# Nanobody substitutions against an OmpA-like domain-containing protein

The target is an OmpA-like domain-containing protein from Gammaproteobacteria: MLWQIIVVFFSINLSLADKVDESSMLKTSNPKIQFLTKYIFKTELPSATRYTISTDALFKEDLSYMPQIDQTLSPIVEASKSARRVLIHAFSDAGLQDRIGVAISNEQAQRVMDYLWFKGINYNVMAAQGMGFSEERLLNNKEVLGDFFNRRIEIDIN

Starting nanobody, numbered sequentially: QVQLQESGGGLVQAGGSLRLSCAASGRTSSINFMGWFRQAPGKEREFVAAVFPSSGSIYYADSVKGRFTISRDNAKNTVFLQMNSLKPEDTAVYYCAGVNPNGGSNPLENMAYWGKGTQVTVSS

Structure prediction before any mutation:
């Protein structure tokens, strides 16, 4: 499970073309996870492509951008350029109180939206919301992905 | 009507520091994004640093990360650029700029308001 996704992950990280050779695959009710880097994976959904990014790769603890933010978000910027809609949801870790988790995750989502805007994505196609923590919103593939991605940004592009 | 006024430019030796200021006046409620750009002789104007409109996030060009610091005094509608470890290639006219982000798909090329610029010269 984790390493069957990691076989896909290994192929994605060592030969990105194999993981993003993509257009030939039939979409099903079972989304596929394709890692772009160890911090970013891509899931094909019925009506969108979802990019999931660990917030550890995006933000320092004071919510300033990590120095490598341009490299980290480059695939999402490229995918967003022709998008009709870009939905940004941020999720906090279980260790935060509900109100604090919602506030931090909302700030993180807004900071990602501002970044995409600066890279040329129109605000009118974007929406950003912090979701805080919820056990119902944990990733279904916890054994595959571990806890590292529980604090994350999900960006749905269609 | 919005007016932007830069100050703090000058001549400095390599390795030195300068602090630029940009004060906004007039109908400042129409400015959401404020940033610094620069233009060296014979080159196109390039982005330096900005404070983003909805979050207040700060973003730097790669060439200045770790050396320059942007900050804002919200009470005075003033943005600052602290420039440390200056290099000769930082020599340029520095411009303060602002935009209303609601219309543009390319904010870097569509700044609505520009200051007059302040000269920064870094000697080797």
């Amino acid at each position: 499970m984790l390493w069957q996704i990691i076989v896909v992950f290994f192929s994605i990280n060592l030969s990105l073309a194999d993981k993003v050779d993509e257009s030939s695959m039939l979409k099903t009710s079972n989304p596929k996870i394709q890692f772009l880097t160890k911090y970013i994976f891509k899931t094909e959904l019925p009506s969108a492509t979802r990019y999931t990014i660990s917030t550890d790769a995006l933000f320092k603890e004071d919510l300033s951008y990590m120095p490598q933010i341009d490299q980290t978000l480059s695939p999402i910027v490229e995918a967003s350029k022709s998008a009709r809609r870009v939905l940004i949801h941020a999720f906090s870790d279980a260790g935060l109180q509900d109100r604090i988790g919602v506030a931090i995750s909302n700030e993180q989502a807004q900071r990602v939206m501002d970044y995409l805007w600066f890279k040329g994505i129109n605000y009118n196609v974007m929406a950003a919301q912090g979701m805080g923590f919820s056990e119902e919103r944990l990733l279904n593939n916890k054994e595959v992905l571990g806890d590292f991605f529980n604090r994350r940004i999900e960006i749905d592009i269609n | 009507q919005v007016q932007l006024q830069e100050s703090g430019g000058g001549l400095v030796q390599a390795g030195g520091s300068l602090r630029l200021s940009c004060a906004a006046s007039g109908r400042t409620s129409s400015i959401n994004f404020m940033g610094w750009f620069r233009q060296a002789p014979g080159k196109e104007r390039e982005f330096v640093a900005a404070v983003f409109p909805s979050s207040g996030s700060i973003y730097y060009a790669d060439s200045v990360k770790g050396r320059f610091t942007i900050s804002r005094d919200n009470a005075k509608n003033t943005v600052f650029l602290q420039m440390n470890s200056l290099k000769p290639e930082d020599t340029a006219v520095y411009y303060c700029a602002g935009v209303n982000p609601n219309g543009g798909s390319n904010p870097l090329e569509n700044m609505a308001y520009w200051g007059k610029g302040t000269q920064v010269t870094v000697s080797s």

All structures and binding outcomes here are computed predictions, not assay results.

## P to G at position 53, S to Y at 55, S to D at 105

Would these substitutions be expected to raise or lower binding?

Raise it greatly, most likely, making this variant the parent for further changes. In CDR2, S55 hydrogen-bonds to target D114; Y55 instead lies against target E107, Q110 and R111, with a backbone hydrogen bond to R111. G53 grazes target D114, and CDR3's D105 gains a backbone hydrogen bond to target W117. Their individual contributions cannot be separated.

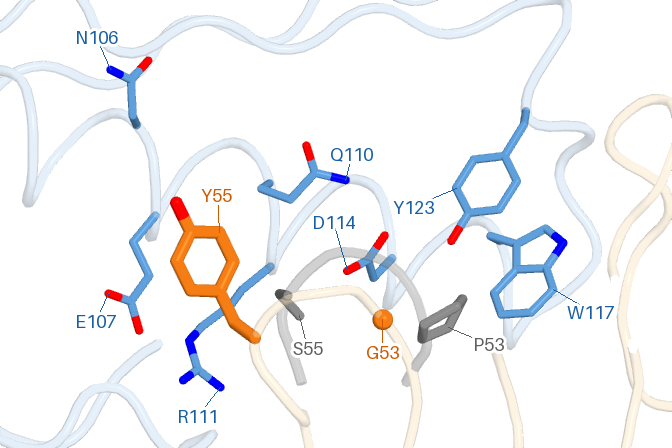
Binder S to Y at 55 and P to G at 53 (old gray, new orange), with target E107, Q110, R111 and D114 (blue). In every panel, a dashed line is a polar contact in that particular model; the text counts only contacts that most of the models share.

## Y to V at position 55

Should this variant be considered a downgrade from the parent?

Yes, a large predicted downgrade. No reliable binding arrangement emerges. Valine is probably too short to replace tyrosine's ring along the target helix.

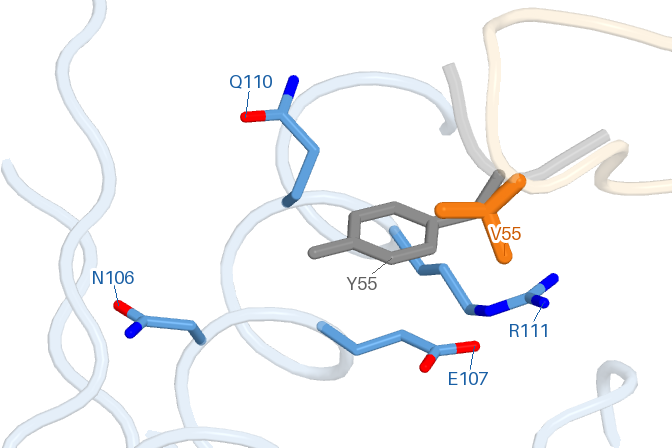
Y to V at 55, overlaid on the parent's pose, with target E107, Q110 and R111.

## S to P at position 57

Where does this variant stand relative to the parent?

Far behind in predicted binding. CDR2's S57 hydrogen-bonds to target Y65 and R111. Proline lacks the hydroxyl and constrains the backbone, which may explain why the variant cannot be placed confidently.

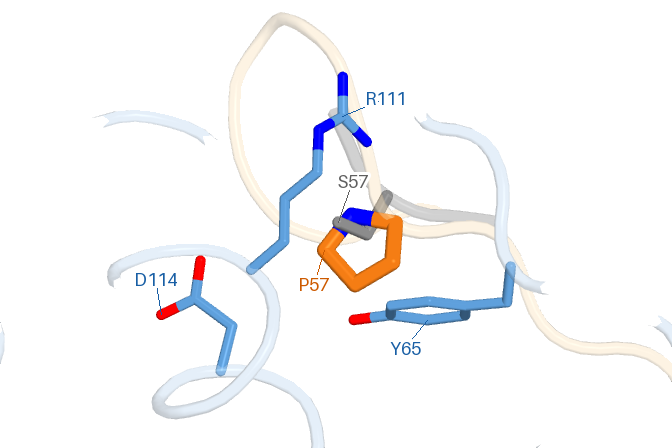
S to P at 57, overlaid on the parent's pose, with target Y65 and R111.

## Y to T at position 55

Is threonine here an upgrade over the parent?

No, it is a steep predicted downgrade, with no dependable pose. A hydroxyl apparently cannot replace the ring's broad contact with target E107, Q110 and R111.

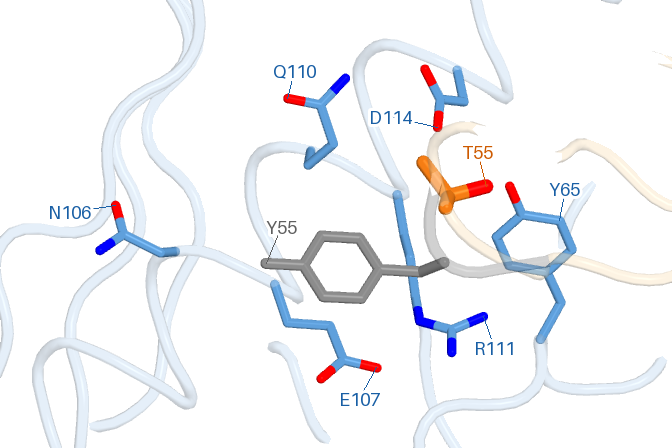
Y to T at 55, overlaid on the parent's pose, with target E107, Q110 and R111.

## N to D at position 32, Y to V at 59, P to Y at 107

Would these substitutions make binding worse or better?

Far worse, by prediction, and the pose becomes uncertain. In the parent, CDR2's Y59 hydrogen-bonds to target D70 and K119, CDR3's P107 rests on target W117 and F118, and CDR1's N32 skims W117. Valine cannot supply those hydrogen bonds, though any of the substitutions could contribute.

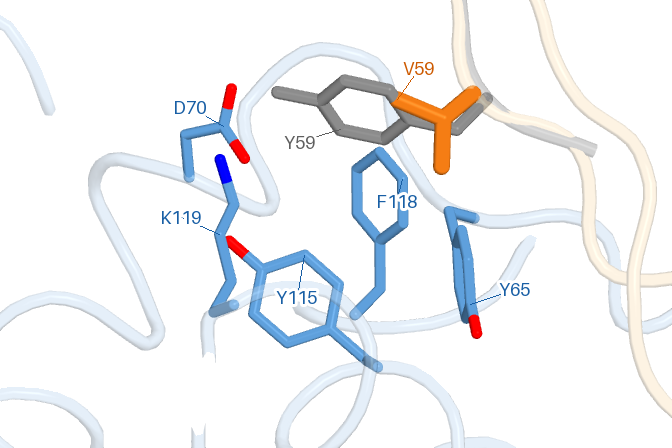
Y to V at 59, overlaid on the parent's pose, with target D70, F118 and K119.

## S to M at position 57

Would methionine here be expected to raise or lower binding?

Lower it sharply, most likely. M57 touches target Y65 and R111 but loses serine's hydrogen bonds. The binder shifts, breaking Y55's backbone bond to target R111 and L108's contact with target F118. The site seems to need something small and polar.

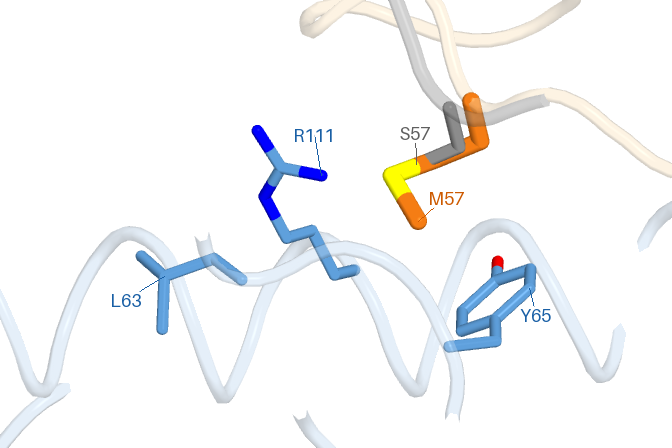
S to M at 57, with target L63, Y65 and R111.

## Y to K at position 55

Should the lysine variant count as a downgrade?

Yes, a severe one in the prediction, with no convincing placement. Lysine could in principle pair with target E107, but its flexible chain probably replaces a flat ring poorly.

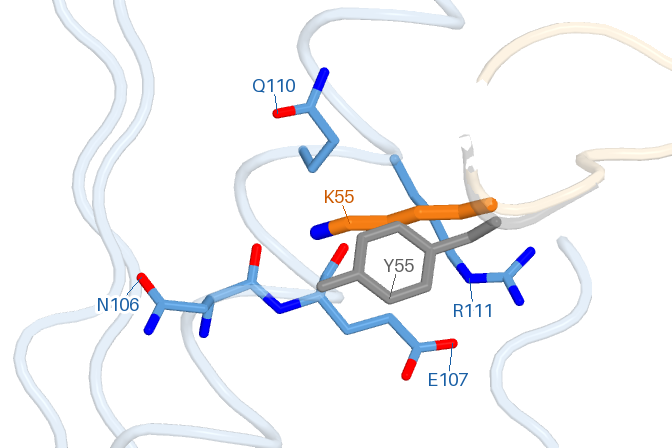
Y to K at 55, overlaid on the parent's pose, with target E107, Q110 and R111.

## D to G at position 105

Where does this variant stand against the parent?

Ahead in predicted binding, so it becomes the parent. D105's backbone bond to target W117 gives way to a faint touch on target G120, and binder N106 loses contact with G120. These contacts do not explain the gain; glycine may let CDR3 settle more comfortably.

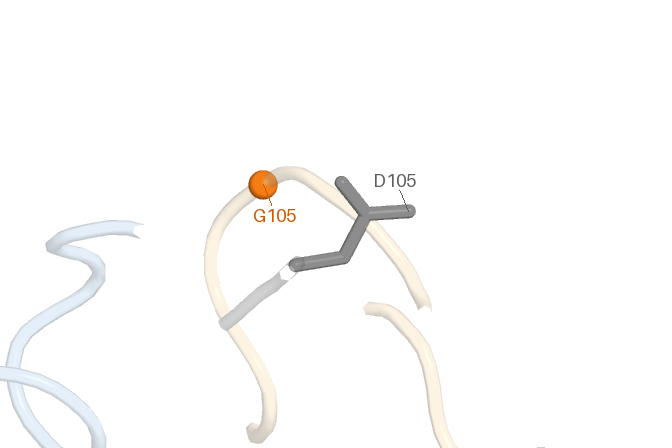
D to G at 105, with the old binder overlaid on the new pose.

## G to D at position 56, P to I at 101, P to N at 107

Is this combination an upgrade?

No, it is a predicted downgrade. Binder position 56 still grazes target R111, and 101 still meets target W117 and Y123. However, N107 loses proline's contacts with target W117 and F118, and binder D62 approaches the likewise negative target D70. Either effect might contribute.

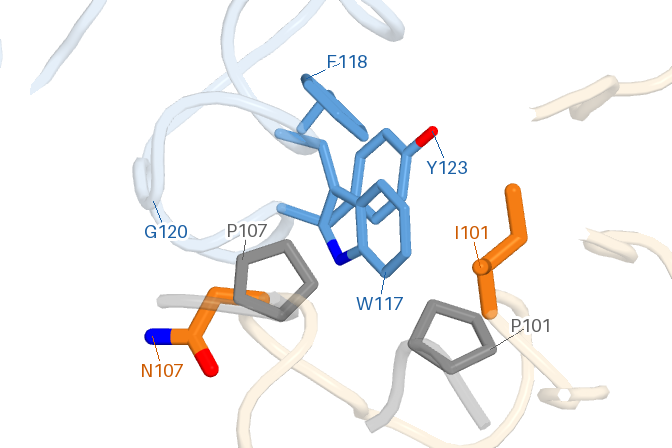
P to I at 101 and P to N at 107, with target W117, F118 and Y123.

## F to H at position 52, S to W at 57, P to M at 101

Would this variant bind worse or better?

Much worse, the prediction suggests, with no trustworthy pose. The parent's F52 lies against target D114, W117 and F118, and its P101 against W117 and Y123. Histidine is less hydrophobic than phenylalanine, and tryptophan may crowd S57's site, but neither effect is isolated.

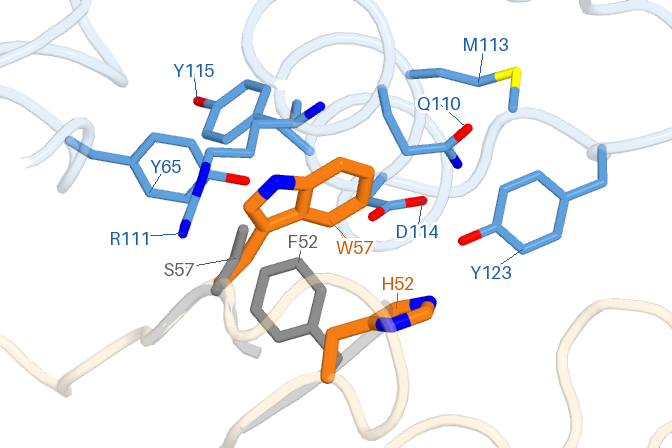
S to W at 57 and F to H at 52, overlaid on the parent's pose, with target Y65, R111 and D114.

## I to A at position 58

Would alanine here be expected to raise or lower binding?

Neither; binding would likely stay about the same, and the parent is kept. Both residues only brush target Y65, so this CDR2 side chain appears to contribute little.

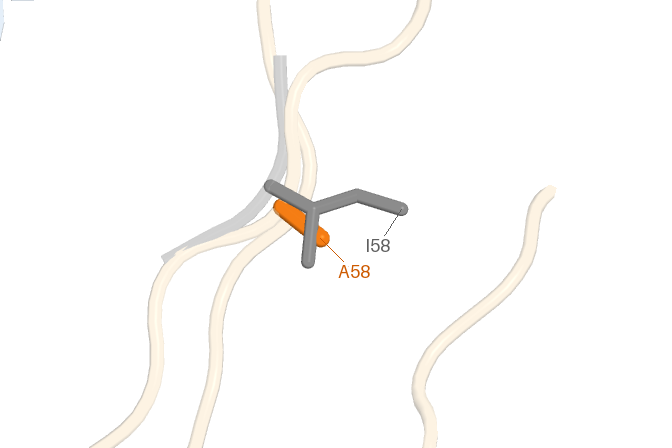
I to A at 58, with the old binder overlaid on the new pose.

## N to G at position 32, G to L at 56, S to H at 57

Should this combination be considered a downgrade?

Yes, a large predicted one, leaving the binder's placement uncertain. The parent's N32 and G56 hardly reach the target, whereas S57 hydrogen-bonds to target Y65 and R111. Added bulk in CDR2 is a plausible but unproven cause.

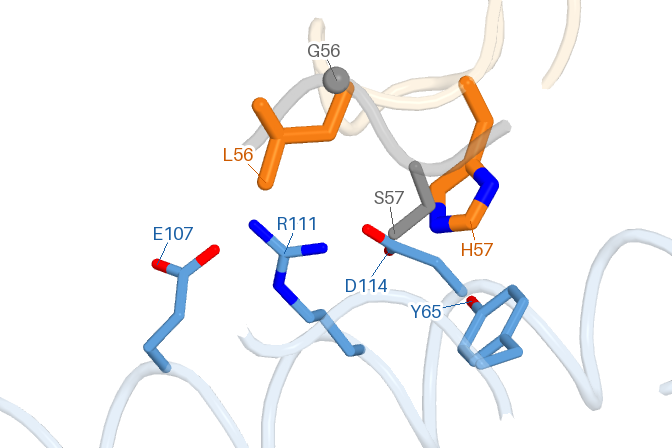
S to H at 57 and G to L at 56, with target Y65 and R111.

## P to R at position 101

Where does the arginine variant stand relative to the parent?

Ahead in modelled binding, and it becomes the parent. R101 keeps contact with target Y123 and trades proline's packing against target W117 for a backbone hydrogen bond. Binder N32, F52 and S54 gain contacts with target W117, Y65 and Q110, respectively. These gains may outweigh binder F52 leaving W117 and binder P107 leaving both W117 and F118.

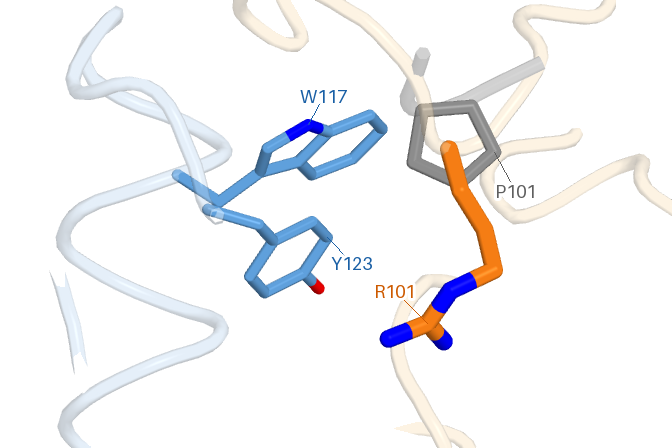
P to R at 101, with target W117 and Y123.

## N to K at position 32, F to V at 33, R to N at 101

Is this variant an upgrade over the parent?

No, it is a computed downgrade. K32 loses the hydrogen bond to target Y123, V33 no longer reaches target F118, and N101 touches target W117 without the backbone bond. A looser hold on this aromatic patch may be responsible.

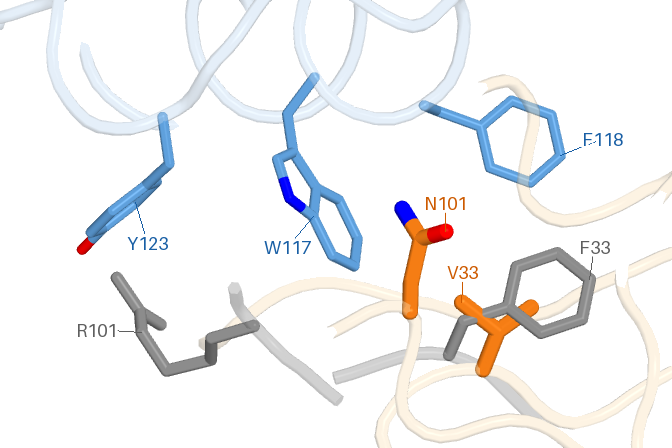
F to V at 33 and R to N at 101, with target W117, F118 and Y123.

## Y to T at position 55, alongside R101 and G105

Would threonine make this parent worse or better at binding?

Far worse, by prediction. T55 scarcely reaches target R111 and loses tyrosine's contacts with E107 and Q110. The binder shifts, pulling its N32 off target W117 and Y123. The ring apparently helps position the whole interface.

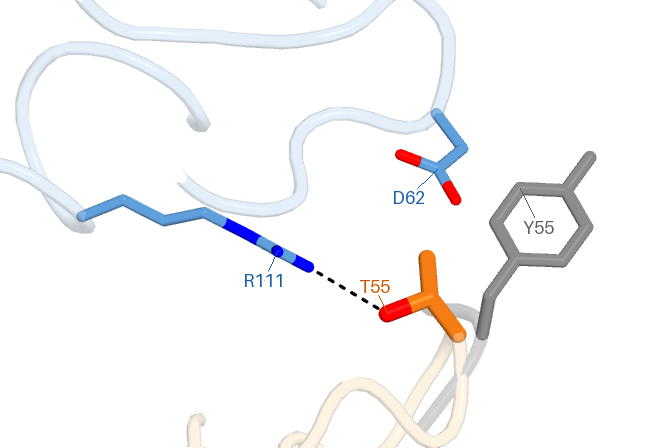
Y to T at 55, with the old binder overlaid on the new pose beside target D62 and R111.

## What the predictions favor

The best design carries G53, Y55, R101 and G105, has a confidently modelled interface, and is predicted to bind far better than the start: QVQLQESGGGLVQAGGSLRLSCAASGRTSSINFMGWFRQAPGKEREFVAAVFGSYGSIYYADSVKGRFTISRDNAKNTVFLQMNSLKPEDTAVYYCAGVNRNGGGNPLENMAYWGKGTQVTVSS

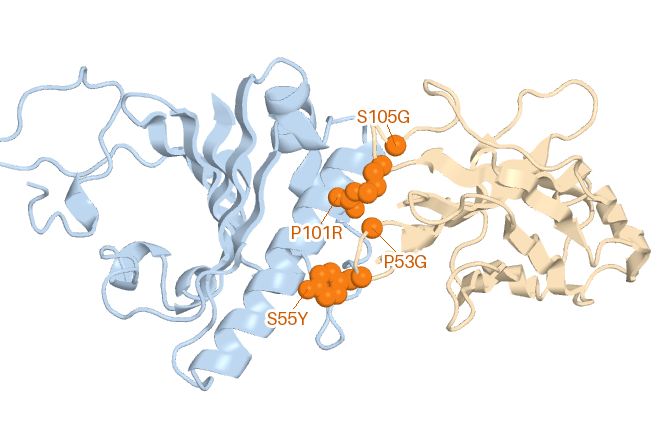
The final complex, with the target pale blue, the binder pale orange and substituted side chains as orange spheres.

The predictions favor a CDR2 with tyrosine at 55, spanning target E107, Q110 and R111, and small, polar serine at 57, bonding to target Y65 and R111. They disfavor valine, threonine or lysine at 55, and proline or bulk at 57.

Around target W117, F118 and Y123, they favor arginine at binder position 101 and glycine at 105, both forming backbone hydrogen bonds with W117 in the final model. The binder's aromatic F33, F47 and F52 cover target F118, its Y59 bonds to target D70 and K119, and its N32 to target Y123. None of these last residues is tested alone, but the models suggest keeping their rings and hydrogen-bonding groups.